Antibody Fv variants against Thermofilum prefoldin subunit beta

The target is prefoldin subunit beta from Thermofilum: MAAVEPSLAARYQQAVEELRAVVLNLQQYRARLLEIERVLKELEKLQDNYVYKSYGNLFFKTPKEEVVKELTSEKELLQIRVEEFSRREKLLRERISSLEKQLRGAQGA

The starting Fv, numbered sequentially along each chain, is: VH: QVQLVQSGAEVKKPGASVKVSCKASGYTFTLYTIHWVRQAPGQGLEWMGYIYLGDGDTKYNEKFKGKATMTSDTSASTAYMELSSLRSDDTAVYYCARGLKSSGLMQYWGQGTTVTVSS VL: DIVMTQSPSTLSASVGDRVTITCKASQSILLFVAWYQQKPGKAPKLLISDADKLNSGVPSRFSGSGSGTEFTLTISSLQPDDFATYFCQQDYEDPLTFGQGTKLEIK

The predicted pose of the binder on its target:
Amino acid sequence: MAAVEPSLAARYQQAVEELRAVVLNLQQYRARLLEIERVLKELEKLQDNYVYKSYGNLFFKTPKEEVVKELTSEKELLQIRVEEFSRREKLLRERISSLEKQLRGAQGA
Amino acid sequence: QVQLVQSGAEVKKPGASVKVSCKASGYTFTLYTIHWVRQAPGQGLEWMGYIYLGDGDTKYNEKFKGKATMTSDTSASTAYMELSSLRSDDTAVYYCARGLKSSGLMQYWGQGTTVTVSS
Amino acid sequence: DIVMTQSPSTLSASVGDRVTITCKASQSILLFVAWYQQKPGKAPKLLISDADKLNSGVPSRFSGSGSGTEFTLTISSLQPDDFATYFCQQDYEDPLTFGQGTKLEIK
Repeated sequence: MAAVEPSLAARYQQAVEELRAVVLNLQQYRARLLEIERVLKELEKLQDNYVYKSYGNLFFKTPKEEVVKELTSEKELLQIRVEEFSRREKLLRERISSLEKQLRGAQGA
Repeated sequence: QVQLVQSGAEVKKPGASVKVSCKASGYTFTLYTIHWVRQAPGQGLEWMGYIYLGDGDTKYNEKFKGKATMTSDTSASTAYMELSSLRSDDTAVYYCARGLKSSGLMQYWGQGTTVTVSS
Repeated sequence: DIVMTQSPSTLSASVGDRVTITCKASQSILLFVAWYQQKPGKAPKLLISDADKLNSGVPSRFSGSGSGTEFTLTISSLQPDDFATYFCQQDYEDPLTFGQGTKLEIK
């Protein structure tokens, strides 16, 4: 009567693991977005038309306009990824809730 | 700033074809999907399909396979929908709308293009 | 195909009223419902996504709820700008489908 289905418990654990990964990716994407927004705001204040980009130990003088364009493109892609992962998070939380109800029902009184 | 501007109204005879355009601005065209939705006079909304502008992948509502053809010109940031072998019941307003490949949400819409098919 | 059935088809109400529009899916669509507002001669406008998420710029008097097969759109205090036709839409699977619409009229 109060038996837990092995496949039910396995599906629950898999969903929890996937949710954990999705949440970690969201945290990383959102942190990068905040960083980009801060840098773009500071670039608006900058009077100089050039900045220095680093590649390892080397710095390259780069037109400010080019950096703004690159960061703006990265920002758009990250906004899309945040939306995609946010939708996946909601789906997983609903699936986990449903599986929890089934597991409680299977374990009974 | 996201804008979808569609081509003007068309009046066609049965058997003709029409190609509706949807010009996008204010965003990176190739990162998004364009949906096509029709609305017959006094009727509700009917999803026709989409085209993903990153690779040109299309998905059609089975009802419109063979009737509608969705294409794009990424250099002009423009999506197209061609309707062939027009009949009077193809009379409708046709909308384009921007979405993501991962969801069917349509946040930004064109103004609509009225296609009238009459003898 | 998933059939979305709205009720009522027409709703008469006065400014200040609280109204509720219901949408029923022919199968479970989890939380994947959107609500649109459409005024005559205009394109639809997204109000609600994922059953209860308010789209940017939409007044807080609009709210959504539901999961599974039954969903509601509520307007807590009607304003003159709210008289329009409202559509629900499932985005759970292709083909995407809309409800038949609910026309909200001034009483």

All structures and binding effects here come from computation rather than measurement.

Q: With the starting design as the reference, what do VH L100F in CDR-H3 and VL F32S in CDR-L1 do?

A: The pair is predicted to be deleterious. In the reference, VH L100 rests against target I80 and E83, and VL F32 against target R87 and L91. The variant has no reliable pose, so we can only infer that phenylalanine crowds the first site or that serine leaves the second uncovered.

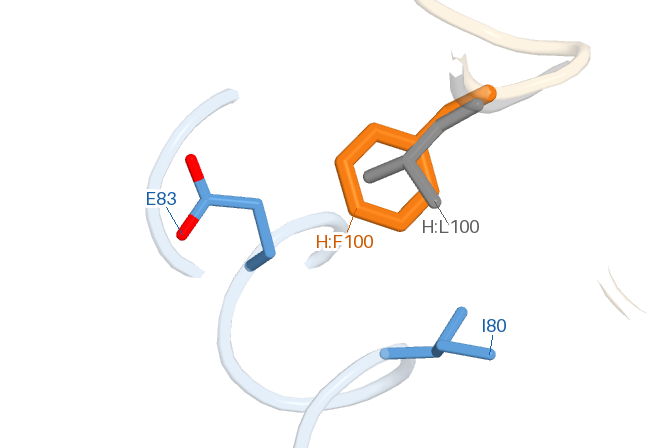
VH L100F is laid onto the reference pose, with the old side chain gray, the new one orange, and target I80 and E83 blue. These views use one predicted model apiece and draw its polar contacts as dashes; the description keeps to bonds found in a majority of the models.

Q: How does VH T28R in CDR-H1 fare?

A: It underperforms in silico. VH T28 hydrogen-bonds to target E76 through both backbone and side chain. Arginine might seem a natural partner for glutamate, but the variant cannot be placed with confidence. A short polar group probably suits the spacing better.

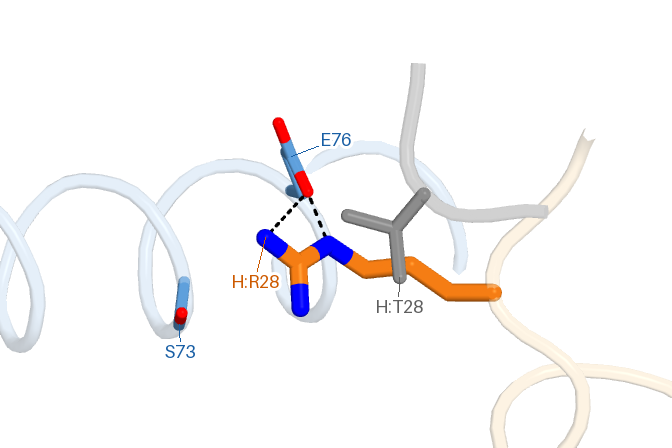
VH T28R is shown with target S73 and E76.

Q: What about VH Y32T in CDR-H1 with VL D91Y in CDR-L3?

A: The predicted effect is strongly negative. VH Y32 hydrogen-bonds to target E76 and lies against I80, while VL D91 holds target R87 by a salt bridge and a backbone hydrogen bond. The new geometry is uncertain, but threonine lacks the first residue's reach and tyrosine lacks the second's charge.

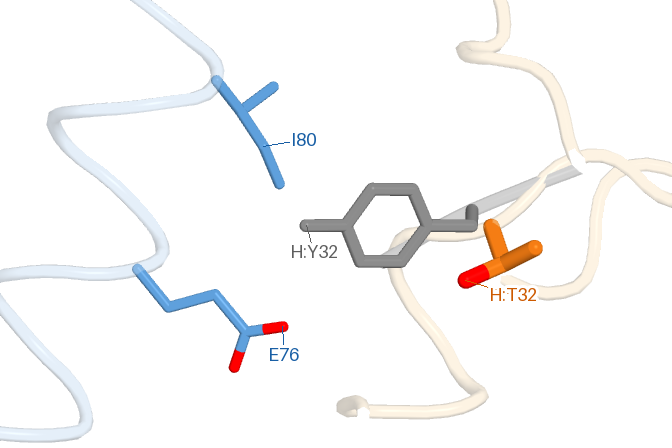
VH Y32T is laid onto the reference pose beside target E76 and I80.

Q: Suppose VH Q107D in CDR-H3 is paired with VL L30K in CDR-L1?

A: This variant underperforms in silico. VH Q107 has no steady contact with the target, whereas VL L30 touches target E94. Lysine could in principle pair with that glutamate, but no dependable pose supports this, and the contacts do not tell us which mutation is responsible.

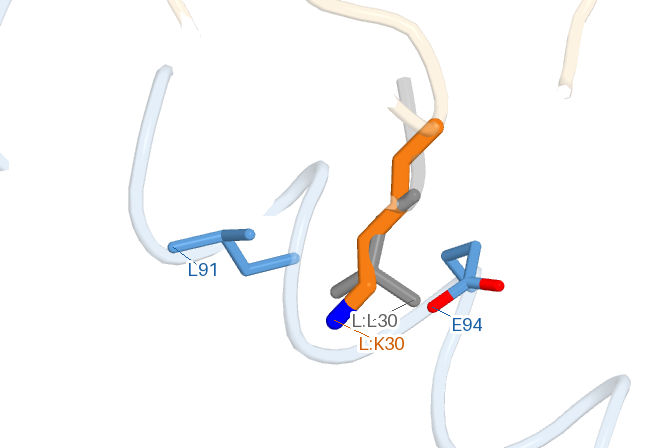
VL L30K is shown with target L91 and E94.

Q: What follows from VH L31I and VH Y32F, neighbours in CDR-H1?

A: Together they are predicted to be deleterious. Both original residues touch target E76 and I80. Isoleucine branches closer to the backbone than leucine, and phenylalanine has no hydroxyl to offer E76. Either difference could matter, and the variant's pose is unresolved.

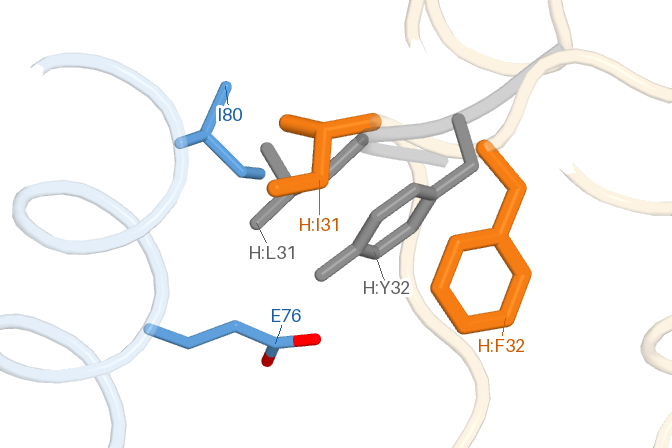
VH L31I and VH Y32F are laid onto the reference pose beside target E76 and I80.

Q: And VH Y32V with VL F32M?

A: The predicted effect is negative. Valine cannot reproduce the tyrosine's hydrogen bond to target E76, and methionine replaces the ring against target R87 and L91 with a flexible chain. No trustworthy pose emerges. Every variant lacking VH Y32 has so far lost ground, though always with a second mutation present.

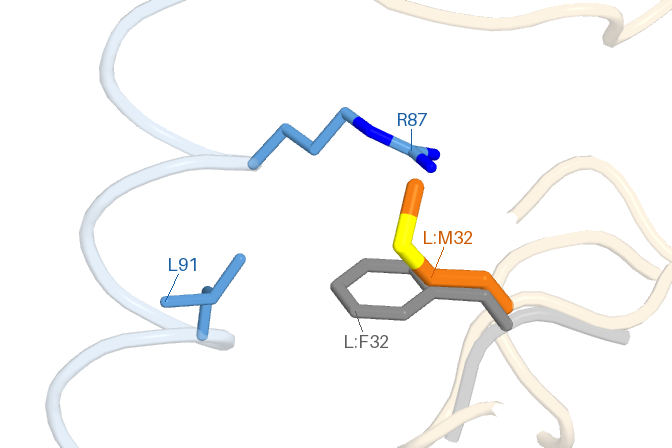
VL F32M is laid onto the reference pose beside target R87 and L91.

Q: How do VH T28N and VH L100S compare with the reference?

A: They underperform in silico. Asparagine may not match threonine's hydrogen-bond geometry at target E76, and serine gives up most of the nonpolar surface that meets target I80 and E83. Both explanations are inferences, since the new contacts are uncertain.

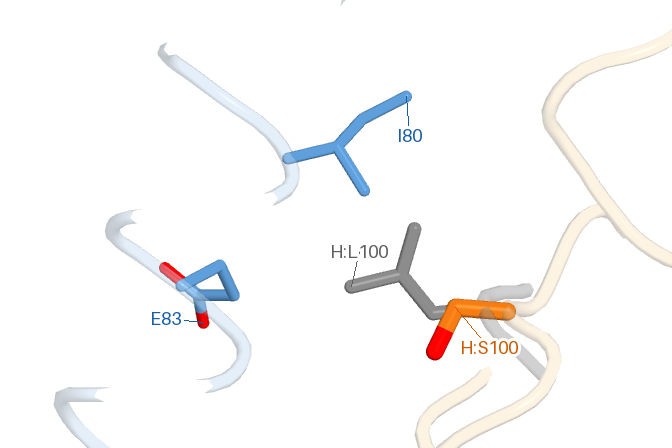
VH L100S is laid onto the reference pose beside target I80 and E83.

Q: What happens when VH L31V accompanies VL L30K?

A: The combination is predicted to be strongly deleterious. It replaces the VH leucine against target E76 and I80 and the VL leucine against target E94. Valine may be too short, or lysine a poor packing substitute, but the variant has no reliable pose and does not separate the two.

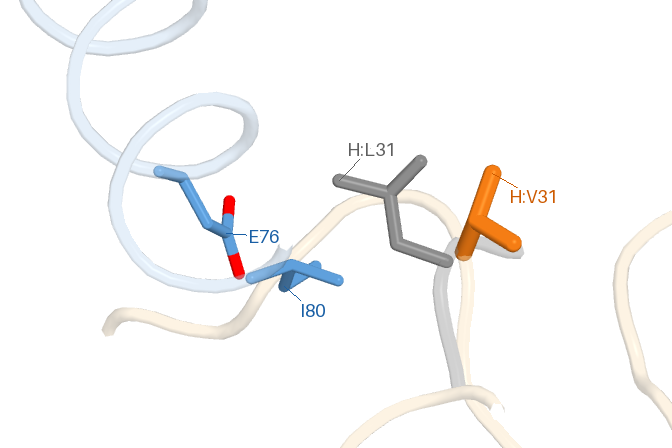
VH L31V is laid onto the reference pose beside target E76 and I80.

Q: What do we expect from VH S102T in CDR-H3 with VL L30I?

A: The predicted effect is negative, and the starting design remains the reference. VH S102 sits against target E84, and VL L30 against target E94. Both replacements branch at the beta carbon, which might disturb the loops' fit, although the resulting arrangement is unclear.

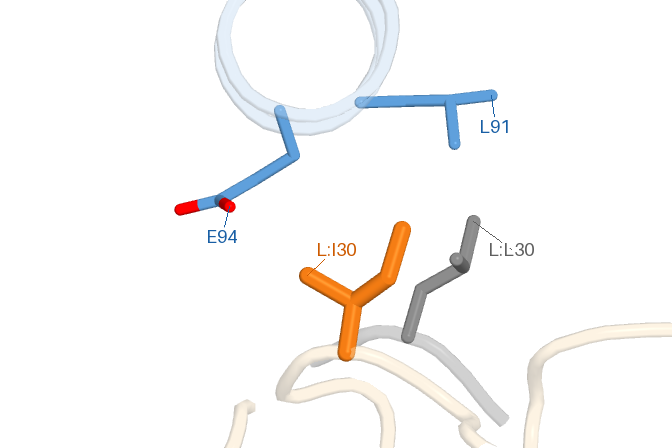
VL L30I is shown with target L91 and E94.

Q: What about VH L105Y in CDR-H3 with VL F32M?

A: This variant outperforms in silico by a wide margin and becomes the reference. VH L105 has no steady target contact, but the tyrosine lies against target E83 and hydrogen-bonds to it. VL M32 keeps the phenylalanine's contacts with target R87 and L91. The tyrosine is thus a plausible source of the gain, though it is not tested alone.

The surroundings also shift. VH L31 reaches target L77, VH S102 gains a hydrogen bond to target E84, and VL L30 moves from target E94 to L91. VL D50 loses its salt bridge to target K90, and VL D91 its backbone hydrogen bond to target R87.

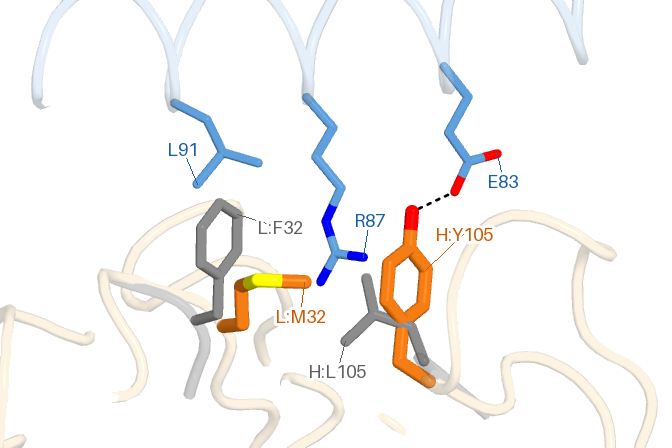
VL F32M and VH L105Y are shown with target E83, R87 and L91.

Q: On this background, what does VL L31F in CDR-L1 do?

A: It is predicted to be beneficial and is carried forward. Leucine touches only target K90, whereas phenylalanine spreads across R87, K90, L91 and E94. Long charged side chains have nonpolar stems, which together with L91 probably make a good bed for a ring. Elsewhere, VL K53 gains a salt bridge to target E83, while VH S102 loses its hydrogen bond to target E84 and VL L30 its contact with target L91.

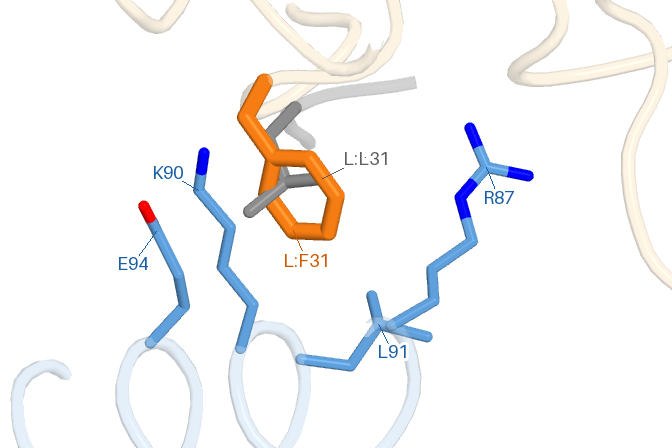
VL L31F is shown with target R87, K90, L91 and E94.

Q: How does the design respond to VH S102G?

A: The predicted effect is strongly negative. Serine rests against target E84, but glycine only grazes target R87. VH L31 also loses contact with target L77, and VL M32 with target R87. Removing even this small side chain may loosen CDR-H3 and unsettle the wider interface.

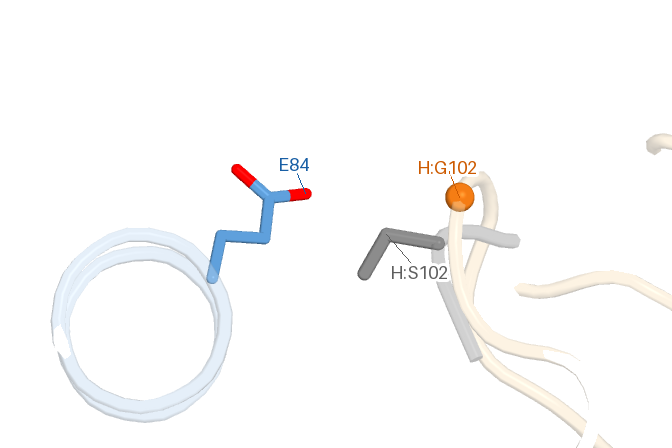
VH S102G is shown with target E84.

Q: What if VL M32F is combined with VL N55R in CDR-L2?

A: The pair is predicted to be beneficial and gives the new reference. VL N55 makes no lasting target contact, while arginine forms a salt bridge with target E83, and VL K53 loses its own. The restored VL F32 touches target R87 but lacks methionine's contact with L91, and VH Y105 now lies against both target E83 and R87. Arginine's reach and charge may explain the gain, but the two mutations are not separated.

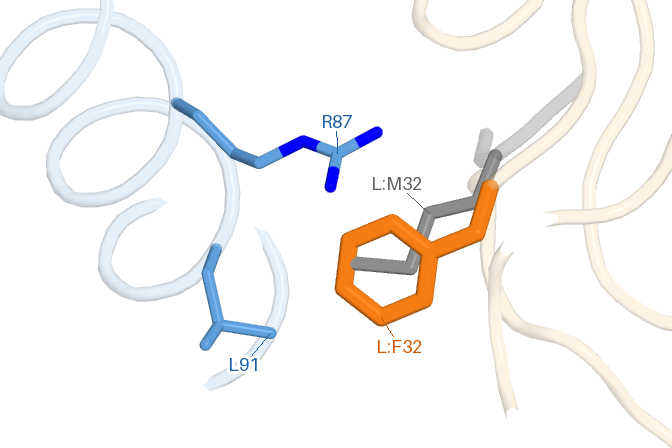
VL M32F is shown with target R87 and L91.

Q: Where do VH Y32H and VL F31K take the design?

A: It underperforms badly in silico, and neither mutation is kept. Histidine is shorter than the tyrosine that hydrogen-bonds to target E76 and covers I80. Lysine removes the ring spanning target R87, K90, L91 and E94, and brings a positive charge near R87 and K90. Without a credible pose, lost packing and repulsion remain possibilities only.

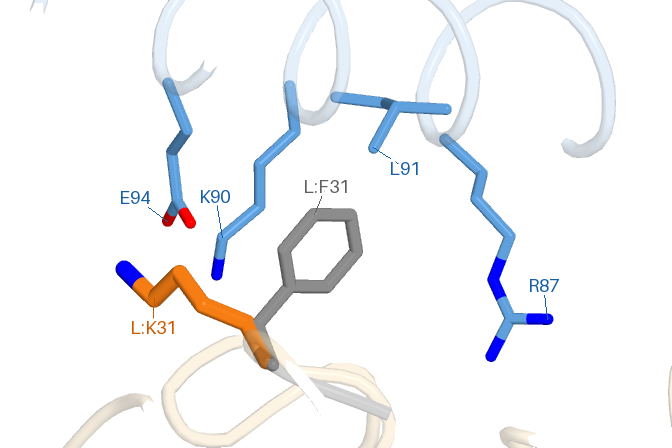
VL F31K is laid onto the reference pose beside target R87, K90, L91 and E94.

Q: What is the effect of VL F31Y alone?

A: It is predicted to be strongly deleterious. Tyrosine still lies against target K90, L91 and E94, and it hydrogen-bonds to the backbone of R87 and L91, though it no longer packs against R87. VH S102, VH S103 and VL D50 also gain contacts with target R87. These changes do not explain so large a drop. Perhaps burying the hydroxyl costs more than its hydrogen bonds return.

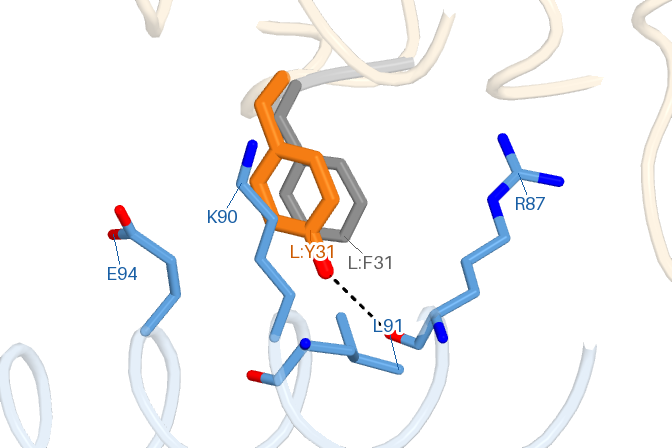
VL F31Y is shown with target R87, K90, L91 and E94.

Q: And VH Y105E with VL F32Y?

A: The predicted effect is negative, so the reference stands. VH E105 forms a salt bridge with target R87, but gives up the tyrosine's hydrogen bond to E83 and its packing against E83 and R87. VL Y32 touches target R87 as phenylalanine does. The lost ring, or a negative charge near target E83, could be responsible, although the added VL hydroxyl cannot be excluded.

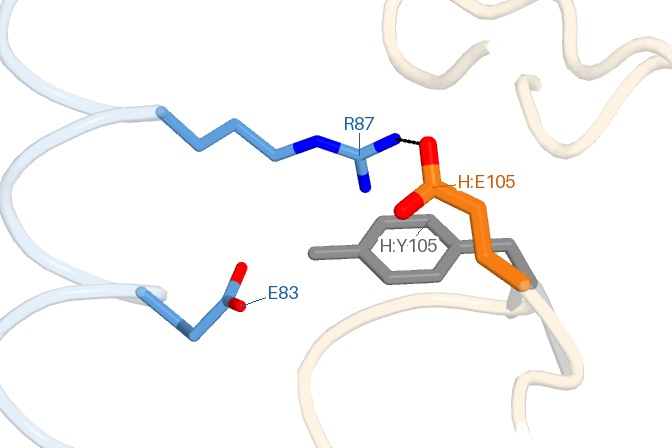
VH Y105E is shown with target E83 and R87.

The best design overall carries VH L105Y, VL L31F and VL N55R, with VL F32 as in the start. It far outperforms the starting design in silico, and its interface is modelled with confidence: VH: QVQLVQSGAEVKKPGASVKVSCKASGYTFTLYTIHWVRQAPGQGLEWMGYIYLGDGDTKYNEKFKGKATMTSDTSASTAYMELSSLRSDDTAVYYCARGLKSSGYMQYWGQGTTVTVSS VL: DIVMTQSPSTLSASVGDRVTITCKASQSILFFVAWYQQKPGKAPKLLISDADKLRSGVPSRFSGSGSGTEFTLTISSLQPDDFATYFCQQDYEDPLTFGQGTKLEIK

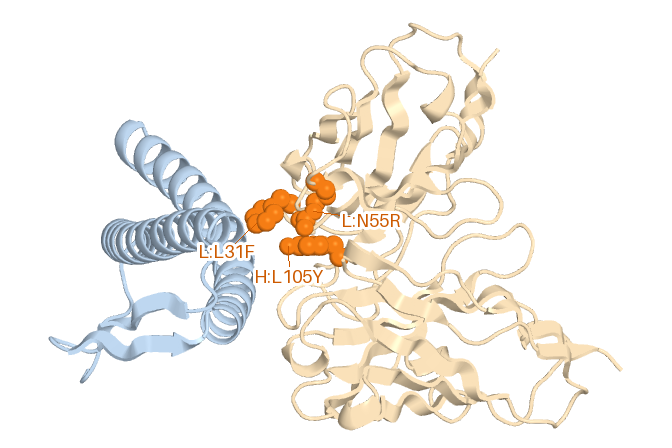
The final complex is shown with the target pale blue, the binder pale orange, and the side chains that differ from the start as orange spheres.

What, then, does this target want from a binder? The predictions favor one that follows its helical face from E76 to E94. At one end, VH T28 and Y32 supply hydrogen bonds to target E76, while leucines at VH 31 and 100 cover target I80. In the middle, they favor a small hydroxyl at VH 102 for target E84, with tyrosine at VH 105 and arginine at VL 55 for target E83. Further along, phenylalanine at VL 31 covers target R87, K90, L91 and E94, and VL F32 adds packing against target R87. Aspartates complete the modelled site, with VL D50 and D91 pairing with target R87 and VL D52 with target K90.

The predictions argue most directly against glycine at VH 102, tyrosine at VL 31 and arginine at VH 28. Paired mutations also caution against replacing VH Y32, VH Y105 or VL D91, or trimming the packing leucines. Charged as this surface is, they favor close-fitting side chains, and an extra charge or hydrogen bond is no assurance of better predicted binding.